Nuclear transport factor 2 is a small protein that helps carry Ran into the nucleus, and the target here was its counterpart from Dictyostelium discoideum. The site spanned a helix near the N-terminus and the neighboring edge of a β-sheet, a surface mixing charged side chains, hydrophobic patches and exposed backbone.

Target sequence: MQSVDPQVVGVGKQFVEHYYGIFDSNRAGLTQIYQQQTTLTWEGKFLSGADAIVKHIVELPFQQTNRKINSIDCQQTYQPGIMITVTGTLIIDGEAKNQLKFVQVFNLASNNGSFLLINDFFRLVLD

The binder was an antibody Fv, made of heavy-chain and light-chain variable domains.

Starting sequence: VH: EVQLVQSGAEVKKPGESLKISCKASGYRFTQHWINWVRQMPGKGLEWMGRIYPGDSQTNYAGKFKDQVTISADKSISTAYLQWSSLKASDTAMYYCARHYDESFGTFDYWGQGTLVTVSS VL: DIQMTQSPSSLSASVGDRVTITCRASQDIRNYLNWYQQKPGKAPKLLIYWASYLQTGVPSRFSGSGSGTDFTFTISSLQPEDIATYYCQQYKNLPYTFGQGTKVEIK

Backbone model:
């Protein structure tokens, strides 16, 4: 098959909308998404576990974020689960001068009809 | 749960101004583009332009640039399409539709449409 | 602007028939193509995105294929509720543009 299962793409798109909806409205709410077993690499800094990850995100040096999503790519994994790659433009504190390109990768594990976030990678993309 | 509810039908005369609305609910308004699409009687669909409510960025199709204004009010989750001076050729159905990302560009939810009739 | 040309403009087919609609772009749009269904008096409804991905809740009798400039939309077994006008739409470049539509009727 030369295409990804549409159900996999649908789940991945829905997760991305949900994740950034929370991140960009109230980052502390990400405790709903990050698990004890989740790892995050944020700009090269490795963090393990929901408490450490959410603390790091809440303490980032900006008040508000929003973002324009360019691409969302999804693939089923053998875990089983879904690997998601997102590219876009992050808008910090509502200022046009604070627009930064980013890439983020999510690895979701399937768990009896639901999905758990297991791995997360975030990078700013510099020219 | 996601809904785009448009303002009601309008009957206008040439030269009058008009502002029609598209009220969004069930999602984060500032994180999705709102597109405006025209359908003239018995004709196909035409993309008019879009707005990103998060920063008010707009894009217009060339034929509609300077003919209409697209705007949004984040405080009430509402996008607008506005004419300063209507023409009879503006008689059409007008839809709003949202999309999230550029790679899939899906207009996954549409308003019910606003019929605008412009006649003497 | 990228022009989208659909063929045919209209067609009539019997229930159970395979229906094929084509869409040609005036330049390479890779996979940046969506298909919509519009029933009389209703807003368009998304069926297919990224040329071939089936939107959630859309019956499996609908499919899309192609890339570049030539695209095909197929209804494998036409049902009475499939009477509608179908539109392709490119979103590779602004302005976004639609095909002129294909009206599908039951004989």
């Amino acid at each position: 098959m030369q295409s990804v299962d549409p159900q996999v793409v649908g789940v991945g798109k829905q997760f991305v909308e949900h994740y950034y909806g929370i991140f960009d409205s109230n980052r502390a709410g990400l405790t709903q998404i990050y698990q004890q077993q989740t790892t995050l690499t944020w700009e090269g800094k490795f963090l393990s576990g929901a408490d450490a990850i959410v603390k790091h995100i809440v303490e980032l040096p900006f008040q508000q974020t929003n973002r324009k999503i360019n691409s969302i790519d999804c693939q089923q994994t053998y875990q089983p689960g879904i690997m998601i790659t997102v590219t876009g433009t992050l808008i910090i504190d509502g200022e046009a001068k604070n627009q930064l390109k980013f890439v983020q990768v999510f690895n979701l594990a399937s768990n009896n009809g639901s999905f758990l976030l297991i791995n997360d990678f975030f990078r700013l993309v510099l020219d | 749960e996601v809904q785009l509810v448009q303002s009601g039908a309008e009957v206008k005369k040439p030269g009058e101004s008009l502002k029609i609305s598209c009220k969004a609910s069930g999602y984060r308004f500032t994180q999705h583009w709102i597109n405006w699409v025209r359908q003239m009687p018995g004709k196909g669909l035409e993309w008019m332009g879009r707005i990103y409510p998060g920063d008010s960025q707009t894009n217009y199709a060339g034929k509609f640039k300077d003919q209409v204004t697209i705007s949004a009010d984040k405080s009430i989750s509402t996008a607008y399409l506005q004419w300063s001076s209507l023409k009879a050729s503006d008689t059409a159905m007008y839809y709003c539709a949202r999309h999230y990302d550029e790679s899939f560009g899906t207009f996954d939810y549409w308003g019910q449409g606003t019929l605008v009739t412009v006649s003497s | 602007d990228i022009q989208m040309t659909q063929s045919p403009s209209s067609l009539s087919a019997s229930v159970g028939d395979r229906v094929t609609i084509t869409c040609r772009a005036s330049q390479d749009i890779r996979n940046y193509l969506n298909w919509y269904q519009q029933k009389p008096g209703k807003a368009p409804k998304l069926l297919i995105y990224w040329a071939s991905y089936l939107q959630t809740g859309v019956p499996s009798r609908f499919s899309g294929s192609g890339s570049g400039t030539d695209f095909t939309f197929t209804i494998s077994s036409l049902q009475p509720e499939d009477i509608a006008t179908y539109y392709c739409q490119q979103y590779k470049n602004l302005p976004y543009t639609f095909g002129q539509g294909t009206k599908v009727e039951i004989k």

Residues are numbered sequentially along each chain, not by an antibody numbering scheme. All structures and binding effects described here were computed, and would need experiments to confirm them. Each variant was built on and compared with the baseline, meaning the best design up to that point.

## Variant 1: Heavy-chain positions 31 and 106

Heavy-chain Gln31Lys and Thr106Trp greatly reduced predicted binding. In CDR-H1, Gln31 had hydrogen-bonded to target Asp24 and the backbone of target Tyr20, while Thr106 in CDR-H3 only grazed target Lys13. Lysine might seem a natural partner for an aspartate, but the variant could not be placed reliably on the target, and neither substitution could be blamed alone. The starting design remained the baseline.

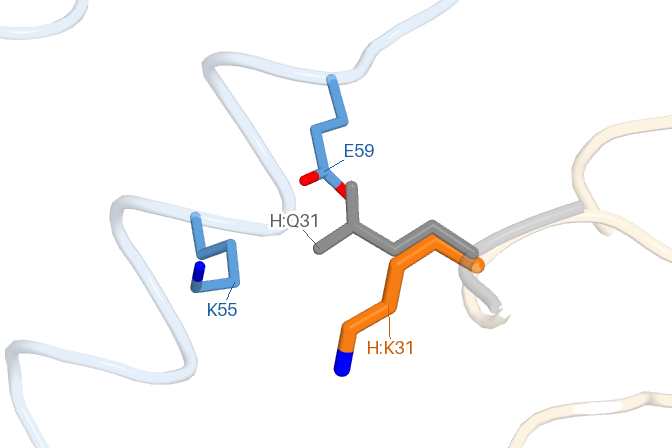
Heavy-chain Gln31Lys near target Lys55 and Glu59, with the baseline binder overlaid on the variant's pose, the old side chain in gray, the new one in orange and target residues in blue. Each close-up shows one of several predicted models, with close polar atoms joined by dashes; the text goes by what most predictions agree on, which may be fewer bonds.

## Variant 2: Heavy-chain position 30 and light-chain position 53

Predicted affinity fell sharply with heavy-chain Thr30Ser and light-chain Tyr53Trp, and neither was kept. The backbone of Thr30 had hydrogen-bonded to target Asn66, and Tyr53 in CDR-L2 had rested against target Val9. Both substitutions were chemically conservative, and no dependable structure emerged to explain so large a loss.

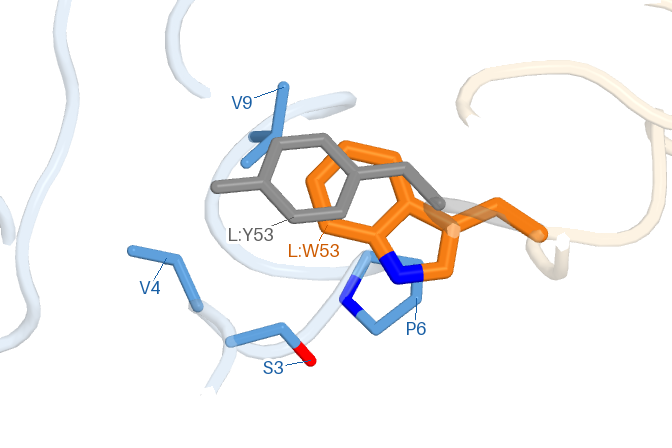
Light-chain Tyr53Trp with target Ser3, Val4, Pro6 and Val9.

## Variant 3: Heavy-chain positions 28 and 30

Combining heavy-chain Arg28Ser with Thr30Ser strongly reduced predicted binding, so the baseline stood. Arg28 had lain against target Gly21, hydrogen-bonding to its backbone and to target Ser25. Serine probably could not reach as far, although the variant's placement was uncertain and Thr30Ser may also have contributed.

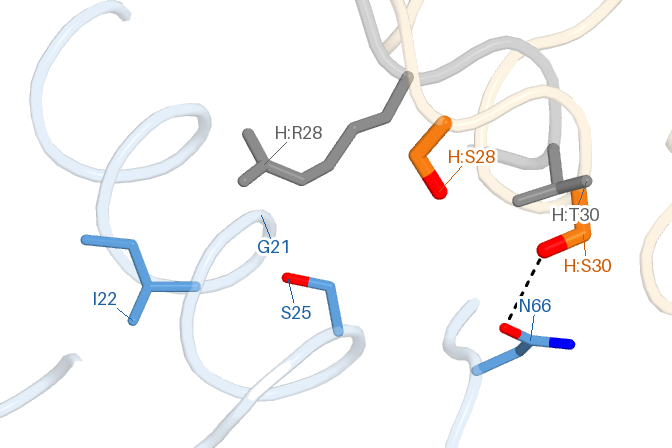
Heavy-chain Arg28Ser and Thr30Ser with target Gly21, Ile22, Ser25 and Asn66.

## Variant 4: Heavy-chain positions 31 and 52

With heavy-chain Gln31Asp and Tyr52Asp, predicted affinity decreased steeply. Tyr52 in CDR-H2 had leaned on target Lys68 and hydrogen-bonded to the backbone of target Arg67. Aspartate there removed an aromatic surface, while aspartate at position 31 may have repelled target Asp24. Without a convincing model of the complex, both explanations stayed tentative, and the pair was dropped.

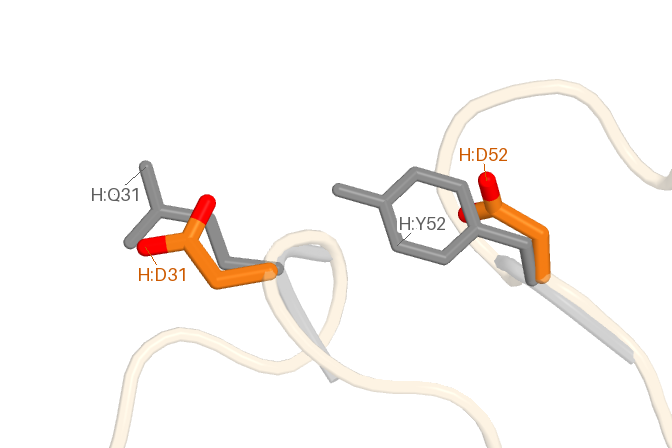
Heavy-chain Gln31Asp and Tyr52Asp, with the baseline binder overlaid on the variant's pose and no target residue near enough to draw.

## Variant 5: Heavy-chain positions 30 and 103

Heavy-chain Thr30Ser and Ser103Asn caused a large fall in predicted affinity and were discarded. Ser103 had fitted closely along the target strand, touching Ser71, pairing backbone to backbone with Asn70 and hydrogen-bonding to the backbone of Ile72. Asparagine may have crowded that spot, though its contacts could not be established. Every variant containing Thr30Ser fared poorly, but that substitution was never tested alone.

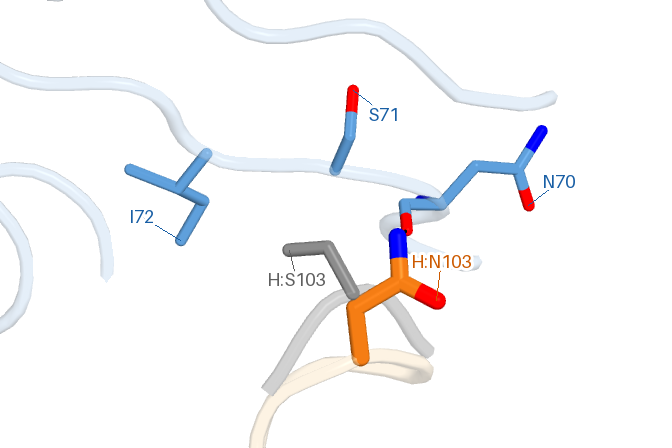
Heavy-chain Ser103Asn with target Asn70, Ser71 and Ile72.

## Variant 6: Heavy-chain positions 31 and 57

Predicted binding improved with heavy-chain Gln31Asn and Gln57Asp. The shorter Asn31 gave up the backbone of target Tyr20 but kept its hydrogen bond to target Asp24 and also bonded to target Asn66. Asp57 replaced a hydrogen bond to target Lys68 with a salt bridge and close packing, joining heavy-chain Asp55 around that positive charge.

Nearby, heavy-chain Arg28, Thr30 and Trp33 gained contacts with target Asp24, Asn66 and Lys68, respectively. Better charge pairing and a snugger CDR-H1 were both plausible reasons for the gain. The two substitutions entered the baseline together.

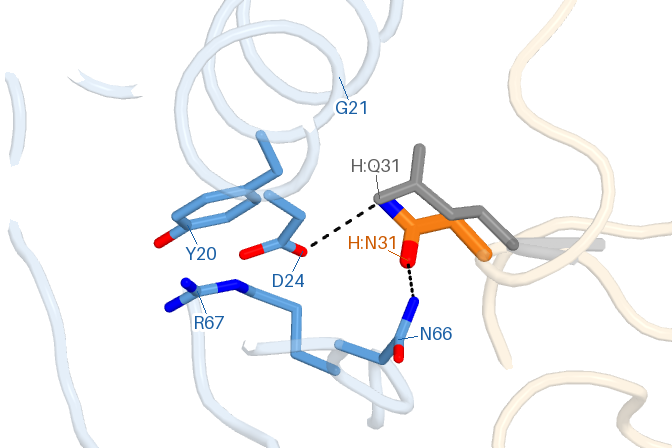
Heavy-chain Gln31Asn with target Tyr20, Gly21, Asp24, Asn66 and Arg67.

## Variant 7: Heavy-chain positions 32 and 55

Heavy-chain His32Lys and Asp55Glu sharply reduced predicted binding. His32 had only brushed target Glu17, whereas Asp55 had formed a salt bridge with target Lys68, touched target Ile91 and hydrogen-bonded to target Gln99. Glutamate preserved the charge but may have been too long, or lysine may have fitted poorly in place of a ring. No trustworthy pose was available to separate these possibilities, and neither substitution was retained.

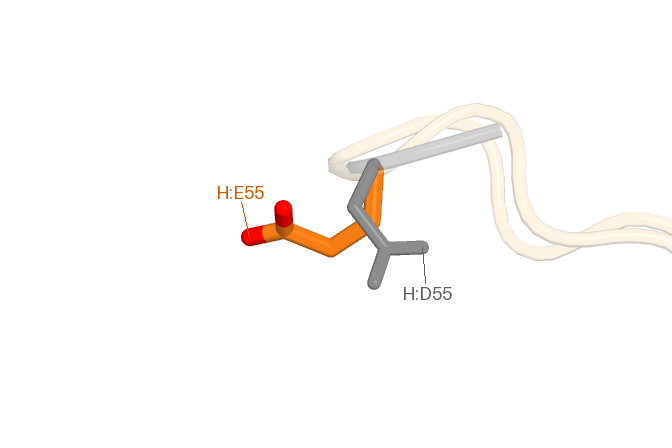
Heavy-chain Asp55Glu, with the baseline binder overlaid on the variant's pose and no target residue within drawing range.

## Variant 8: Heavy-chain positions 54 and 102

Predicted affinity decreased with heavy-chain Gly54Ser and Glu102Phe. Gly54 had made little contact, but the backbone of Glu102 had paired with target Ile69 and Asn70. The variant sat differently on the target: Ser54 hydrogen-bonded to target Glu17, and Phe102 lay against target Gln14, Phe15 and His18, with backbone hydrogen bonds to target Gln14 and Phe115. These contacts apparently did not make up for the original strand pairing, and the baseline was kept.

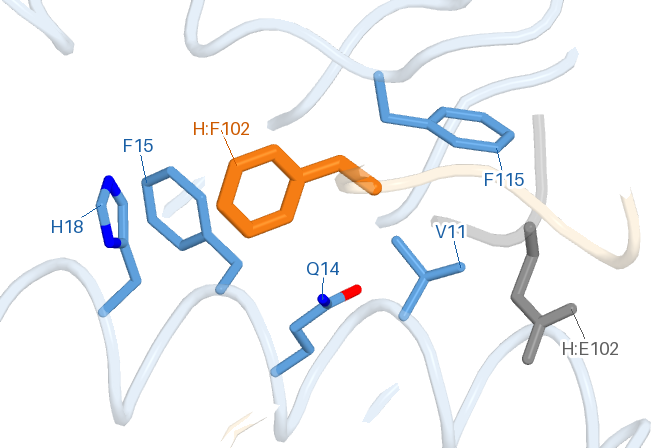
Heavy-chain Glu102Phe with target Val11, Gln14, Phe15, His18 and Phe115, with the baseline binder overlaid on the variant's pose.

## Variant 9: Heavy-chain position 32 and light-chain position 53

Heavy-chain His32Phe and light-chain Tyr53Trp left predicted binding essentially unchanged. Like histidine, Phe32 scarcely reached target Glu17. Trp53 kept contact with target Pro6 and Val9 and added Val4. Elsewhere, gains at heavy-chain Tyr52 may have been offset by lost packing at heavy-chain Asp57, Tyr100 and Phe104. Neither substitution was carried forward, but Tyr53Trp was evidently tolerated in this setting.

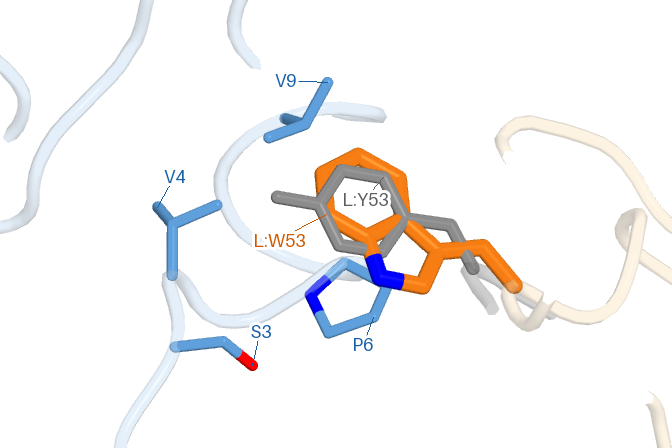
Light-chain Tyr53Trp beside target Ser3, Val4, Pro6 and Val9.

## Variant 10: Heavy-chain positions 31 and 103

Heavy-chain Asn31Gln and Ser103Ala made predicted affinity fall steeply, and both were set aside. Asn31 had bonded to target Asp24 and Asn66, and Ser103 to the target strand, but the new contacts were too uncertain to read. Since the starting design had accommodated Gln31, losing the serine hydroxyl was a reasonable suspect, though this pair did not isolate it.

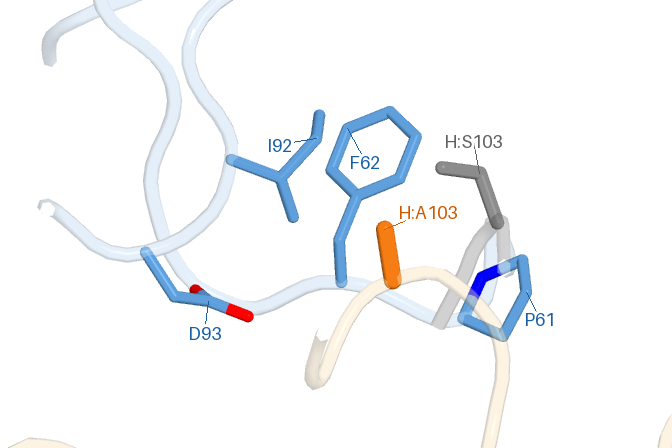
Heavy-chain Ser103Ala with target Pro61, Phe62, Ile92 and Asp93, with the baseline binder overlaid on the variant's pose.

## Variant 11: Heavy-chain positions 32 and 104

With heavy-chain His32Tyr and Phe104Trp, predicted affinity rose slightly. Tyr32 pressed against target Glu17 and hydrogen-bonded to it, presumably through the hydroxyl that phenylalanine lacked. Trp104 stayed against target Val9 and Lys13, and traded packing against target Ile72 for a hydrogen bond to its backbone, something an indole NH can supply. Light-chain Tyr53 also gained a bond to the backbone of target Val4. Both substitutions joined the baseline, their separate contributions unknown.

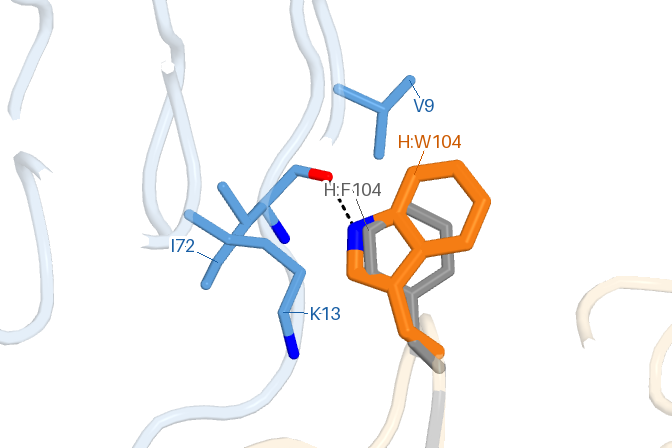
Heavy-chain Phe104Trp with target Val9, Lys13 and Ile72.

## Variant 12: Aspartate at heavy-chain position 106

Predicted binding was about the same with heavy-chain Thr106Asp. A glancing contact with target Lys13 became a salt bridge, and light-chain Tyr53 reached target Ser3. The cost of stripping water from the charged groups may have canceled their attraction. The baseline kept threonine.

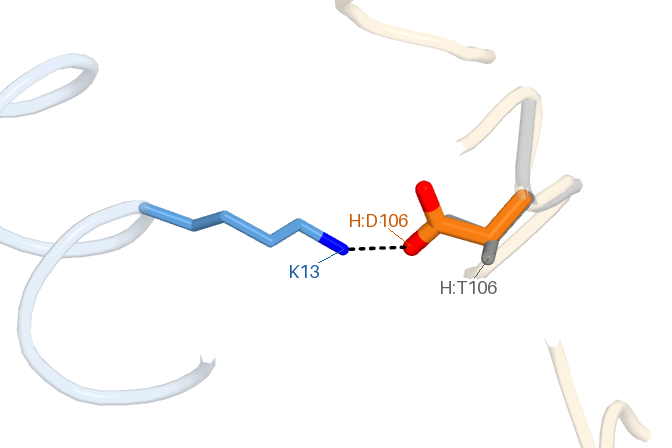
Heavy-chain Thr106Asp with target Lys13.

## Variant 13: Leucine at heavy-chain position 103

On its own, heavy-chain Ser103Leu greatly decreased predicted affinity. Leucine rested against target Asn70 but lost serine's hydrogen bonds to the backbone of target Asn70 and Ile72, along with its contact with target Ser71. Heavy-chain Thr30 and Asn31 also lost their bonds to target Asn66, and new contacts elsewhere did not compensate. The bulky side chain probably pushed the loop out of alignment with the strand, and serine stayed.

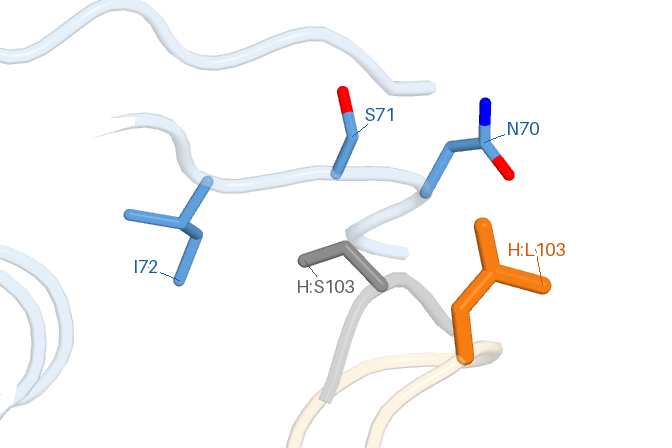
Heavy-chain Ser103Leu with target Asn70, Ser71 and Ile72.

## Variant 14: Tyrosine at heavy-chain position 106

Heavy-chain Thr106Tyr increased predicted affinity. Where threonine had hardly met target Lys13, tyrosine both lay against it and hydrogen-bonded to it. Heavy-chain Tyr100 gained contact with that lysine as Trp104 lost it, light-chain Tyr53 touched target Ser3, and heavy-chain Asn31 lost its bond to target Asn66.

Lysine has a hydrocarbon stem as well as a charged tip, and tyrosine may have suited both, whereas aspartate matched only the charge. Tryptophan had been tried here only alongside Gln31Lys, so it offered no clean comparison. Tyr106 was kept.

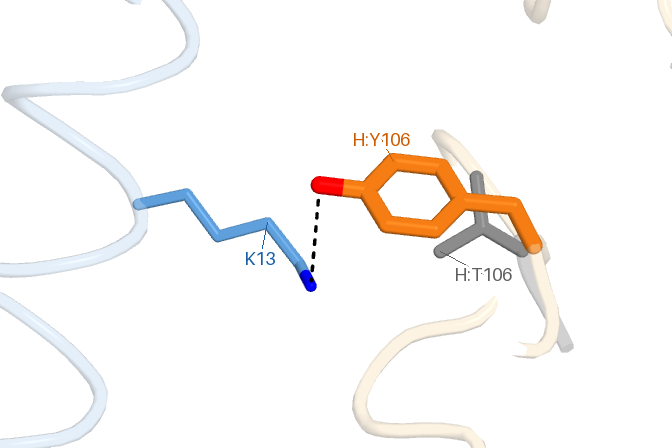
Heavy-chain Thr106Tyr with target Lys13.

## The final design and what the target favored

The best design was variant 14, carrying heavy-chain Gln31Asn, His32Tyr, Gln57Asp, Phe104Trp and Thr106Tyr. Its predicted binding was greatly improved over the start, and its interface was modeled with confidence.

Final sequence: VH: EVQLVQSGAEVKKPGESLKISCKASGYRFTNYWINWVRQMPGKGLEWMGRIYPGDSDTNYAGKFKDQVTISADKSISTAYLQWSSLKASDTAMYYCARHYDESWGYFDYWGQGTLVTVSS VL: DIQMTQSPSSLSASVGDRVTITCRASQDIRNYLNWYQQKPGKAPKLLIYWASYLQTGVPSRFSGSGSGTDFTFTISSLQPEDIATYYCQQYKNLPYTFGQGTKVEIK

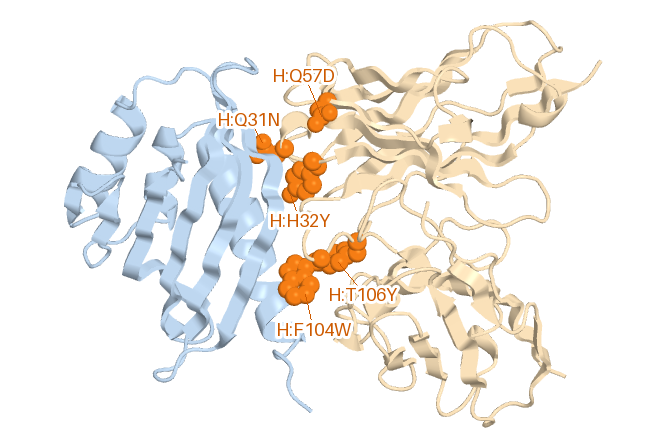
The final complex, with the target in pale blue, the binder in pale orange and side chains that differ from the start as orange spheres.

The predictions favored a CDR-H3 that paired with the target strand from Ile69 to Ile72, using the backbone of heavy-chain positions 102 and 103 and a small, polar serine at 103. Along the target helix, they favored aromatic side chains, often ones that could also hydrogen-bond: heavy-chain Tyr32 at target Glu17, Tyr106 at target Lys13 and Trp104 at target Val9, with Tyr100 spanning helix and strand. Light-chain Tyr49 and Tyr53 also covered target Val9.

Around target Lys68, the preferred arrangement was short acidic residues at heavy-chain 55 and 57, flanked by the rings of Trp33 and Tyr52. Heavy-chain Arg28, Thr30 and Asn31 supplied polar partners for target Asp24 and Asn66.

The clearest thing to avoid was bulk at heavy-chain 103. Paired substitutions also argued, less directly, against serine at heavy-chain 28 or 30, a charge at 31, 32 or 52, a longer acid at 55 and phenylalanine at 102. At target Lys13, the predictions favored packing combined with a hydrogen bond over a salt bridge alone.